A histidine stands out at this site on a DUF2577 family protein from an unclassified Sporosarcina, a polar ring on a strand surface otherwise rich in aliphatic side chains. The binder is a 69-residue minibinder with three helices. All structures and binding changes here are computed predictions, not experimental observations.

Target sequence: MAEKDGLTELAKLFKKNENKTIPSITTGIVEALPPTPVIRISDIITLDKTQLVFASNLISGYERNIKFTDTDCGITTTDSDGGDNASPHSHGIKTLNVDTLMQWTDTLVIGDEVIVIPVADGQLYHVIDKAVRFE

Starting binder: SNMTLDELLEKLKKELKADPGASVSDEQFQALVDLLEEMIKRDPAARERIIKSLQELIELMERYKAANQ

## Mutant 1: L32F

In the model, L32F renders the binder no more or less sticky toward the target. Leu32, in binder helix 2, packs against target Ile25. Phenylalanine keeps that contact and also reaches target Ile115 and Ile117, so the hydrophobic patch appears to accept a ring without rewarding it. The starting design remains the running best.

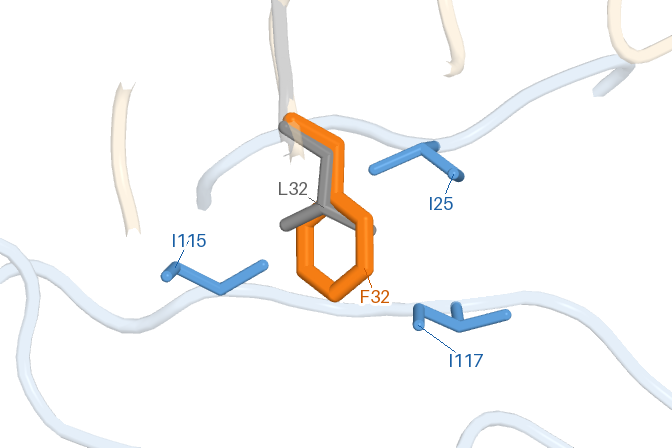
L32F beside target Ile25, Ile115 and Ile117, with the old side chain gray, the new one orange and target residues blue. Here and below, any dashes link polar atoms that lie close in one sampled model; a bond that most other predictions lack is treated as absent in the text.

## Mutant 2: V24L+E38F+M39Y

V24L+E38F+M39Y leaves a far weaker predicted binder, with no reliable placement on the target. Beforehand, binder loop residue Val24 rests on target Ile25; in helix 2, Glu38 grazes target Phe134 and Met39 lies against target Ile115 and Asp129. Larger side chains may crowd the interface, but no single edit can be blamed. All are dropped.

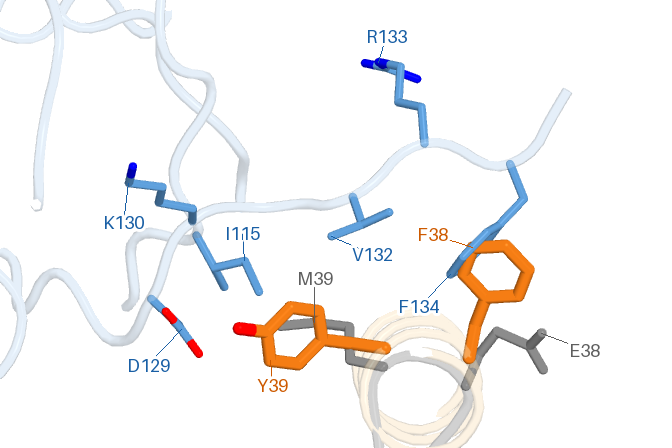
M39Y and E38F, laid onto the earlier pose, near target Ile115, Asp129 and Phe134.

## Mutant 3: L16N

Note on L16N: predicted binding goes down sharply, and the pose becomes uncertain. Leu16, in binder helix 1, covers target Ile117. Asparagine puts a polar amide in its place, which probably spoils that hydrophobic contact and may loosen the binder's own core. Leucine stays.

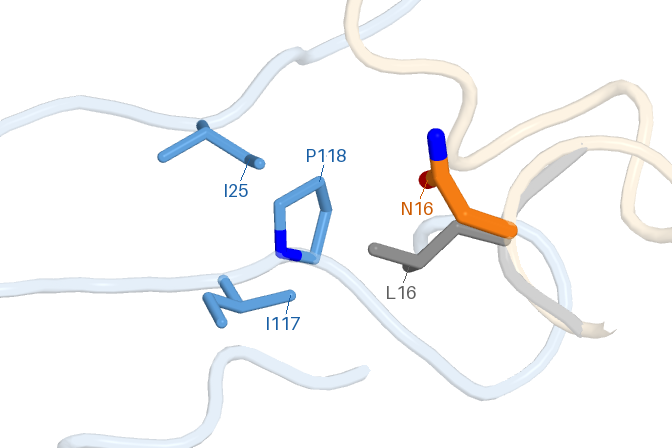
L16N, laid onto the earlier pose, near target Ile25, Ile117 and Pro118.

## Mutant 4: R49K+Y64R

Carrying R49K+Y64R, the modelled complex appears far less stable than the running best, with no dependable pose. In binder helix 3, Arg49 forms a salt bridge with target Asp129 and contacts target Asn57, while Tyr64 lies against target Ala120 and Asp121. Lysine keeps the charge but loses the broad guanidinium group, and arginine replaces an aromatic ring. Either change could be responsible, and neither is kept.

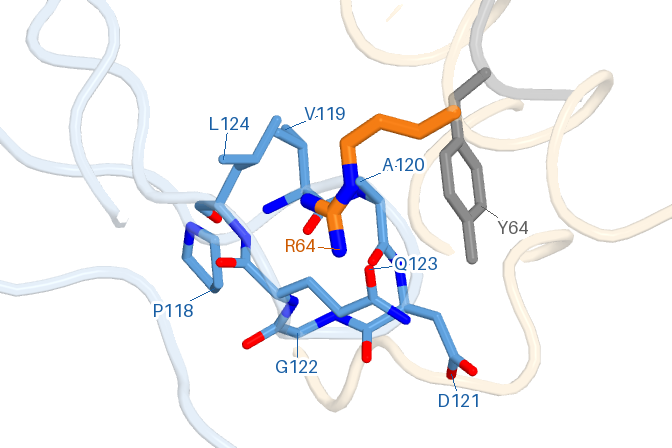
Y64R, laid onto the earlier pose, near target Ala120 and Asp121.

## Mutant 5: S53N+L60T+Y64W

With S53N+L60T+Y64W, predicted target binding is enhanced. All three sit in binder helix 3. Asn53 keeps serine's hydrogen bonds to target Asn57 and the Ile128 backbone, and adds packing on target Ala55. Thr60 trades leucine's contact with target Val53 for packing and a hydrogen bond at the site's histidine, His126. Trp64 covers target Ala120 and Asp121 as tyrosine did.

Binder Leu57 loses touch with target Ile117. A hydroxyl partner for the histidine plausibly helps, but the credit belongs to the set, which becomes the running best.

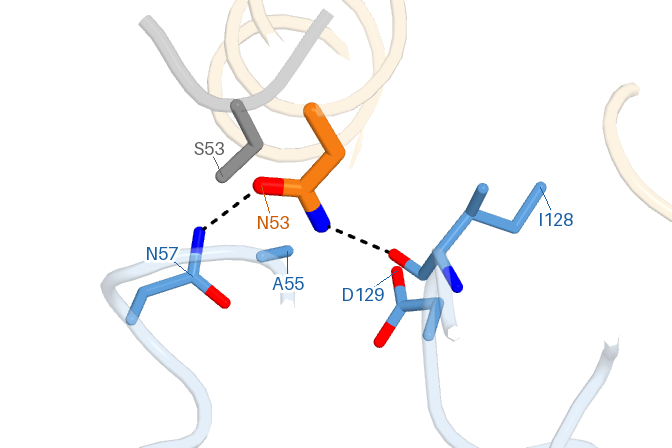
S53N near target Ala55, Asn57 and Ile128.

## Mutant 6: S23A+F29I+E38M

S23A+F29I+E38M renders the modelled binder far less sticky, and its position becomes unreliable. Beforehand, binder loop residue Ser23 touches target Ile22 and pairs backbones with target Pro23. In helix 2, Phe29 brushes target Ile25 and Glu38 rests on target Phe134. These contacts do not explain so large a loss, though shrinking Phe29 might disturb the binder's fold. The edits are discarded.

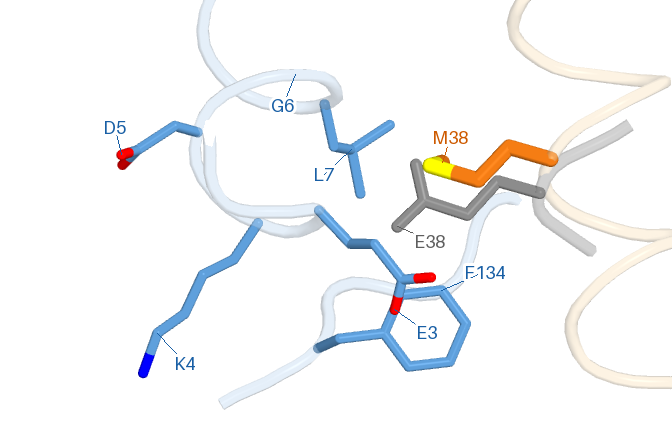
E38M near target Leu7 and Phe134.

## Mutant 7: A22V

A22V leaves a stronger predicted binder. Ala22, in the loop between the first two binder helices, only skims target Ile22, Pro23 and Pro118. Valine packs against Pro118, and binder Leu57 regains target Ile117. The two extra methyl groups probably fill a small hydrophobic gap. This mutant is the new running best.

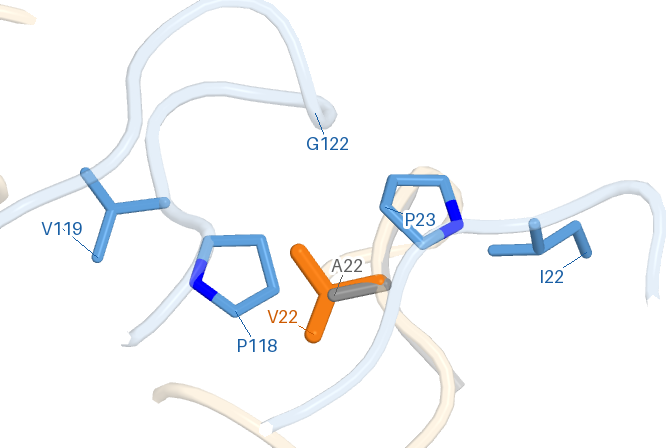
A22V near target Ile22, Pro23 and Pro118.

## Mutant 8: L57V+M61E

Note on L57V+M61E: predicted binding goes up. In binder helix 3, Val57 keeps leucine's contact with target His126 but gives up Ile117. Glu61 packs on target Val119 as methionine did, and adds a hydrogen bond to the target's Ala120 backbone.

Elsewhere, binder Phe29 replaces Val24 against target Ile25, binder Thr60 reaches target Val119, and binder Glu56 loses its hydrogen bonds to target Ser56. The new backbone bond may contribute, or the binder may simply sit better. Both edits join the running best.

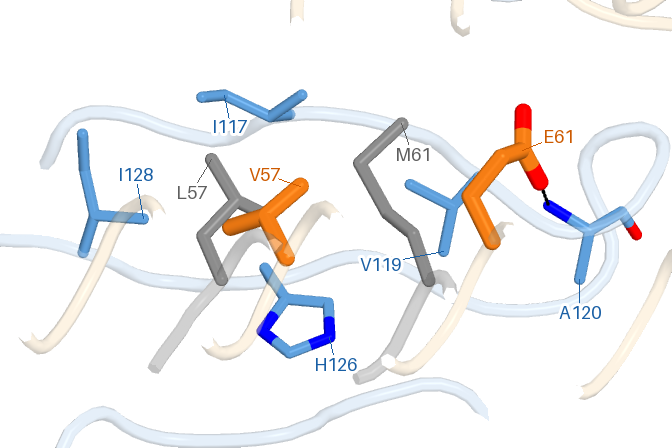
L57V and M61E near target Val119, Ala120 and His126.

## Mutant 9: L32F+R63A

Carrying L32F+R63A, the predicted complex appears about as stable as the running best. Binder Leu32 now only grazes the target, whereas Phe32 packs against target Ile25, Ile115, Ile117 and Ile128. Binder Val57 also reaches Ile117, yet the added packing brings no clear gain. Position 63 in binder helix 3 has no lasting target contact with either side chain. Neither edit is kept.

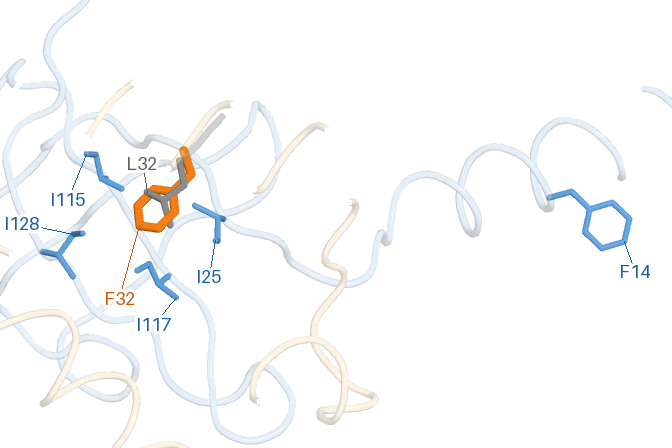
L32F among target Ile25, Ile115, Ile117 and Ile128.

## Mutant 10: S23K+L32F

With S23K+L32F, predicted target binding is preserved. Binder Lys23 keeps serine's contact with target Ile22 and its hydrogen bond to target Pro23, which involves only backbone atoms. Binder Phe32 again fills out its contact with the target's isoleucine cluster. The running best is unchanged.

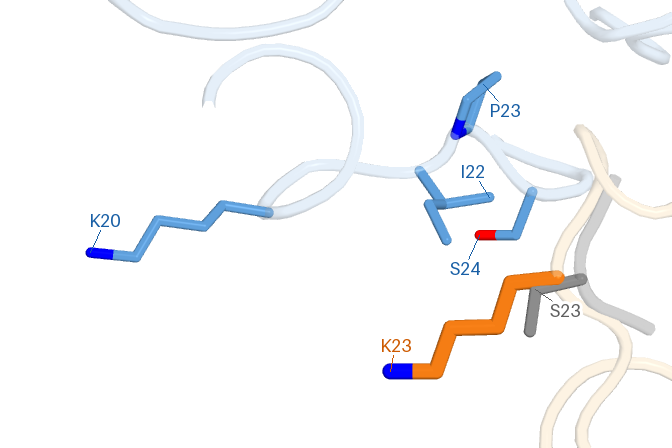
S23K near target Ile22 and Pro23.

## Mutant 11: D19E+V22L+L36I

D19E+V22L+L36I renders the modelled binder less sticky. In the binder loop, Asp19 hydrogen-bonds to the backbone of target Ala120 and Asp121; Glu19 keeps only the Asp121 bond and remains near that like charge. Leu22 retains target Pro118 but exchanges Val119 for Pro23 and Asp121. In helix 2, Ile36 loses leucine's faint contacts with target Ile115 and Ile128.

Binder Leu16 also leaves target Ile117, although binder Val24 and Met39 gain packing. The longer side chains may shift the loop out of place. None is kept.

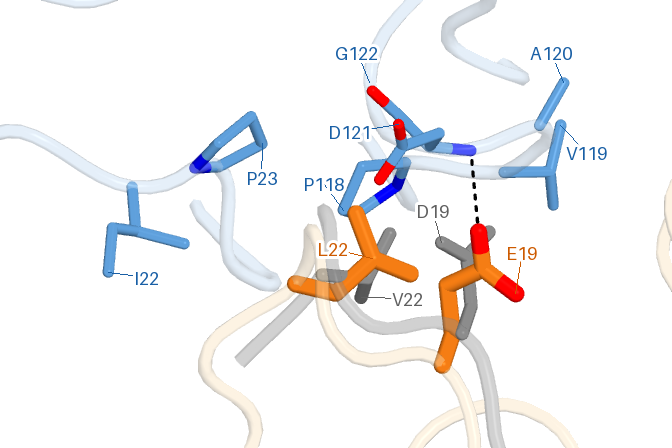
V22L and D19E near target Pro118, Ala120 and Asp121.

## Mutant 12: Q28E+R42K+V57L

Q28E+R42K+V57L leaves a much weaker predicted binder. Gln28, in binder helix 2, packs on target Phe14 and Ile25 and hydrogen-bonds to target Ser24 and the Ile25 backbone. Glu28 merely brushes Ser24, and binder Phe29 loses Ile25. Binder Lys42 keeps arginine's contact with target Phe134, while binder Leu57 spreads beyond target His126 to Ile117, Val119 and Ile128.

Replacing the amide with a charge may be costly, or leucine may now crowd its neighbours; this mutant cannot separate the causes. The set is dropped.

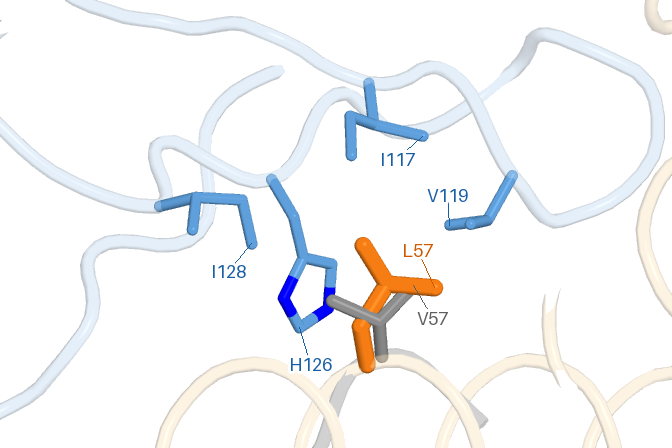
V57L near target Ile117, Val119, His126 and Ile128.

## Mutant 13: L32F

Note on L32F alone: predicted binding stays put. The ring turns leucine's glancing contacts into packing on target Ile25, Ile115, Ile117 and Ile128. Binder Met39 and Val57 gain packing too, while binder Asn53 loses target Ala55. More hydrophobic contact here apparently adds little, and Leu32 stays.

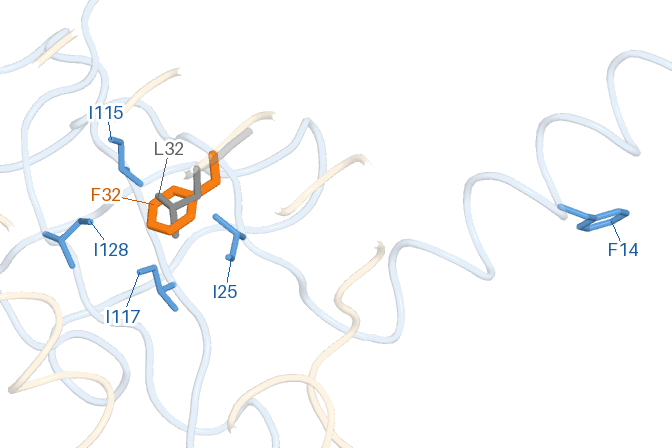
L32F with target Ile25, Ile115, Ile117 and Ile128.

## Mutant 14: S23K

Carrying S23K alone, the modelled complex appears as stable as the running best. Contacts with target Ile22 and Pro23 are unchanged, suggesting that this binder position works mainly through its backbone. Serine is retained.

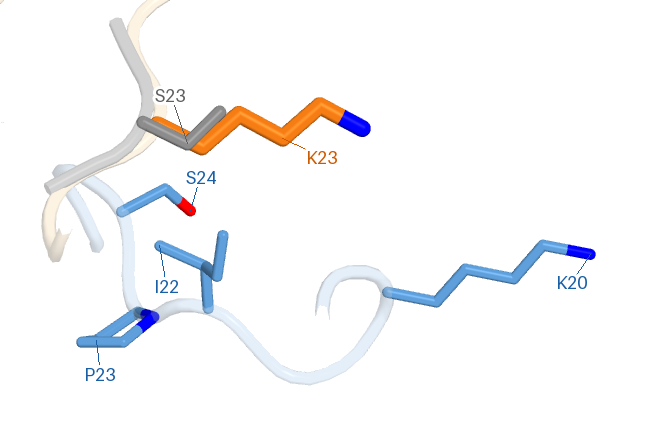
S23K beside target Ile22, Pro23 and Ser24.

## Mutant 15: Q28D+E37R

With Q28D+E37R, predicted target binding is preserved. Binder Asp28 gives up glutamine's packing and hydrogen bonds and only skims target Ser24. Position 37, also in binder helix 2, stays clear of the target. Unless the arginine compensates, Gln28's contacts look dispensable, so their loss alone is a doubtful explanation for mutant 12. Neither edit is adopted.

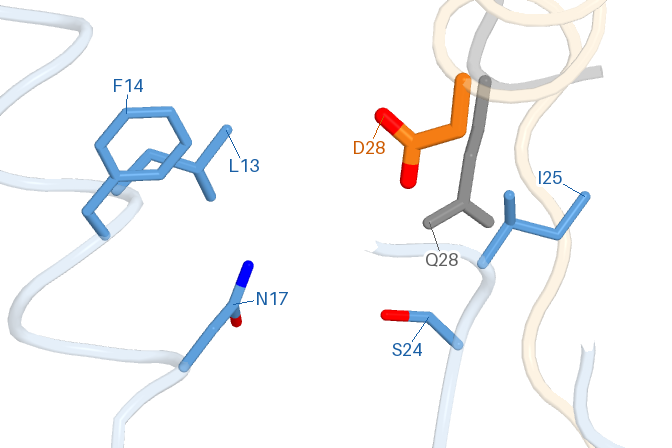
Q28D near target Phe14, Ser24 and Ile25.

## Mutant 16: S23D+L35F

S23D+L35F renders the modelled binder no more or less sticky. Binder Asp23 keeps both of serine's contacts. In binder helix 2, Phe35 holds target Ile115 but swaps target Leu7 and Leu10 for Ala131, Val132 and Phe134, and binder Leu16 loses target Ile25. One hydrophobic patch seems to substitute for another, and the running best stands.

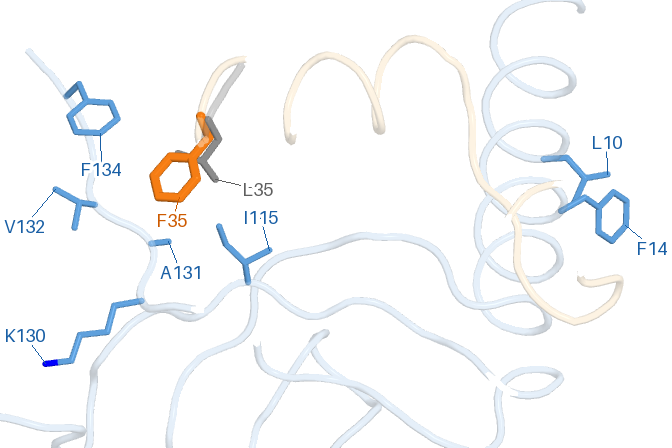
L35F near target Ile115, Ala131, Val132 and Phe134.

## What the target wants

The best design is mutant 8, carrying A22V+S53N+L57V+L60T+M61E+Y64W. It is predicted to bind far better than the starting design, with a confidently modelled interface.

Final binder: SNMTLDELLEKLKKELKADPGVSVSDEQFQALVDLLEEMIKRDPAARERIIKNLQEVIETEERWKAANQ

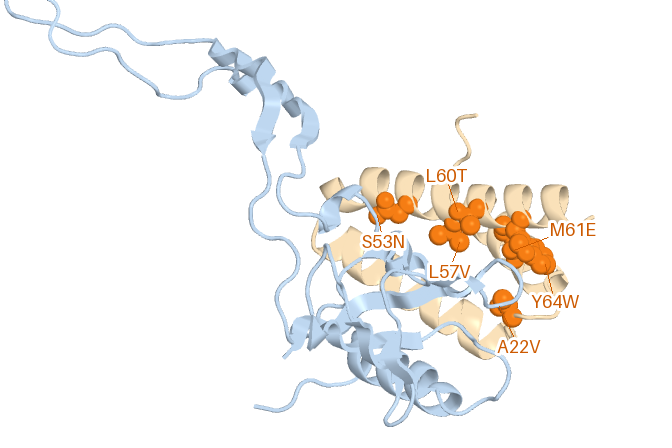
The final complex, with the target pale blue, the binder pale orange and the side chains changed from the start as orange spheres.

The predictions favor hydrophobic Leu16 on the binder against target Ile117, and compact Val22 against target Pro118. Along binder helix 3, they favor Asn53 bonding to target Asn57 and the Ile128 backbone, Val57 and Thr60 at target His126, Glu61 at the target's Ala120 backbone, and aromatic Trp64 over target Ala120 and Asp121. These helix residues are supported only in combination. Binder Arg49 keeps its salt bridge to target Asp129.

Binder position 23 accepts serine, lysine or aspartate, and phenylalanine at 32 or 35 brings no predicted gain. The predictions argue against a polar residue at binder position 16. More tentatively, since the edits come in groups, they disfavor lengthening 19 and 22, changing Arg49 while removing the ring at 64, and placing hydrophobic residues at 38.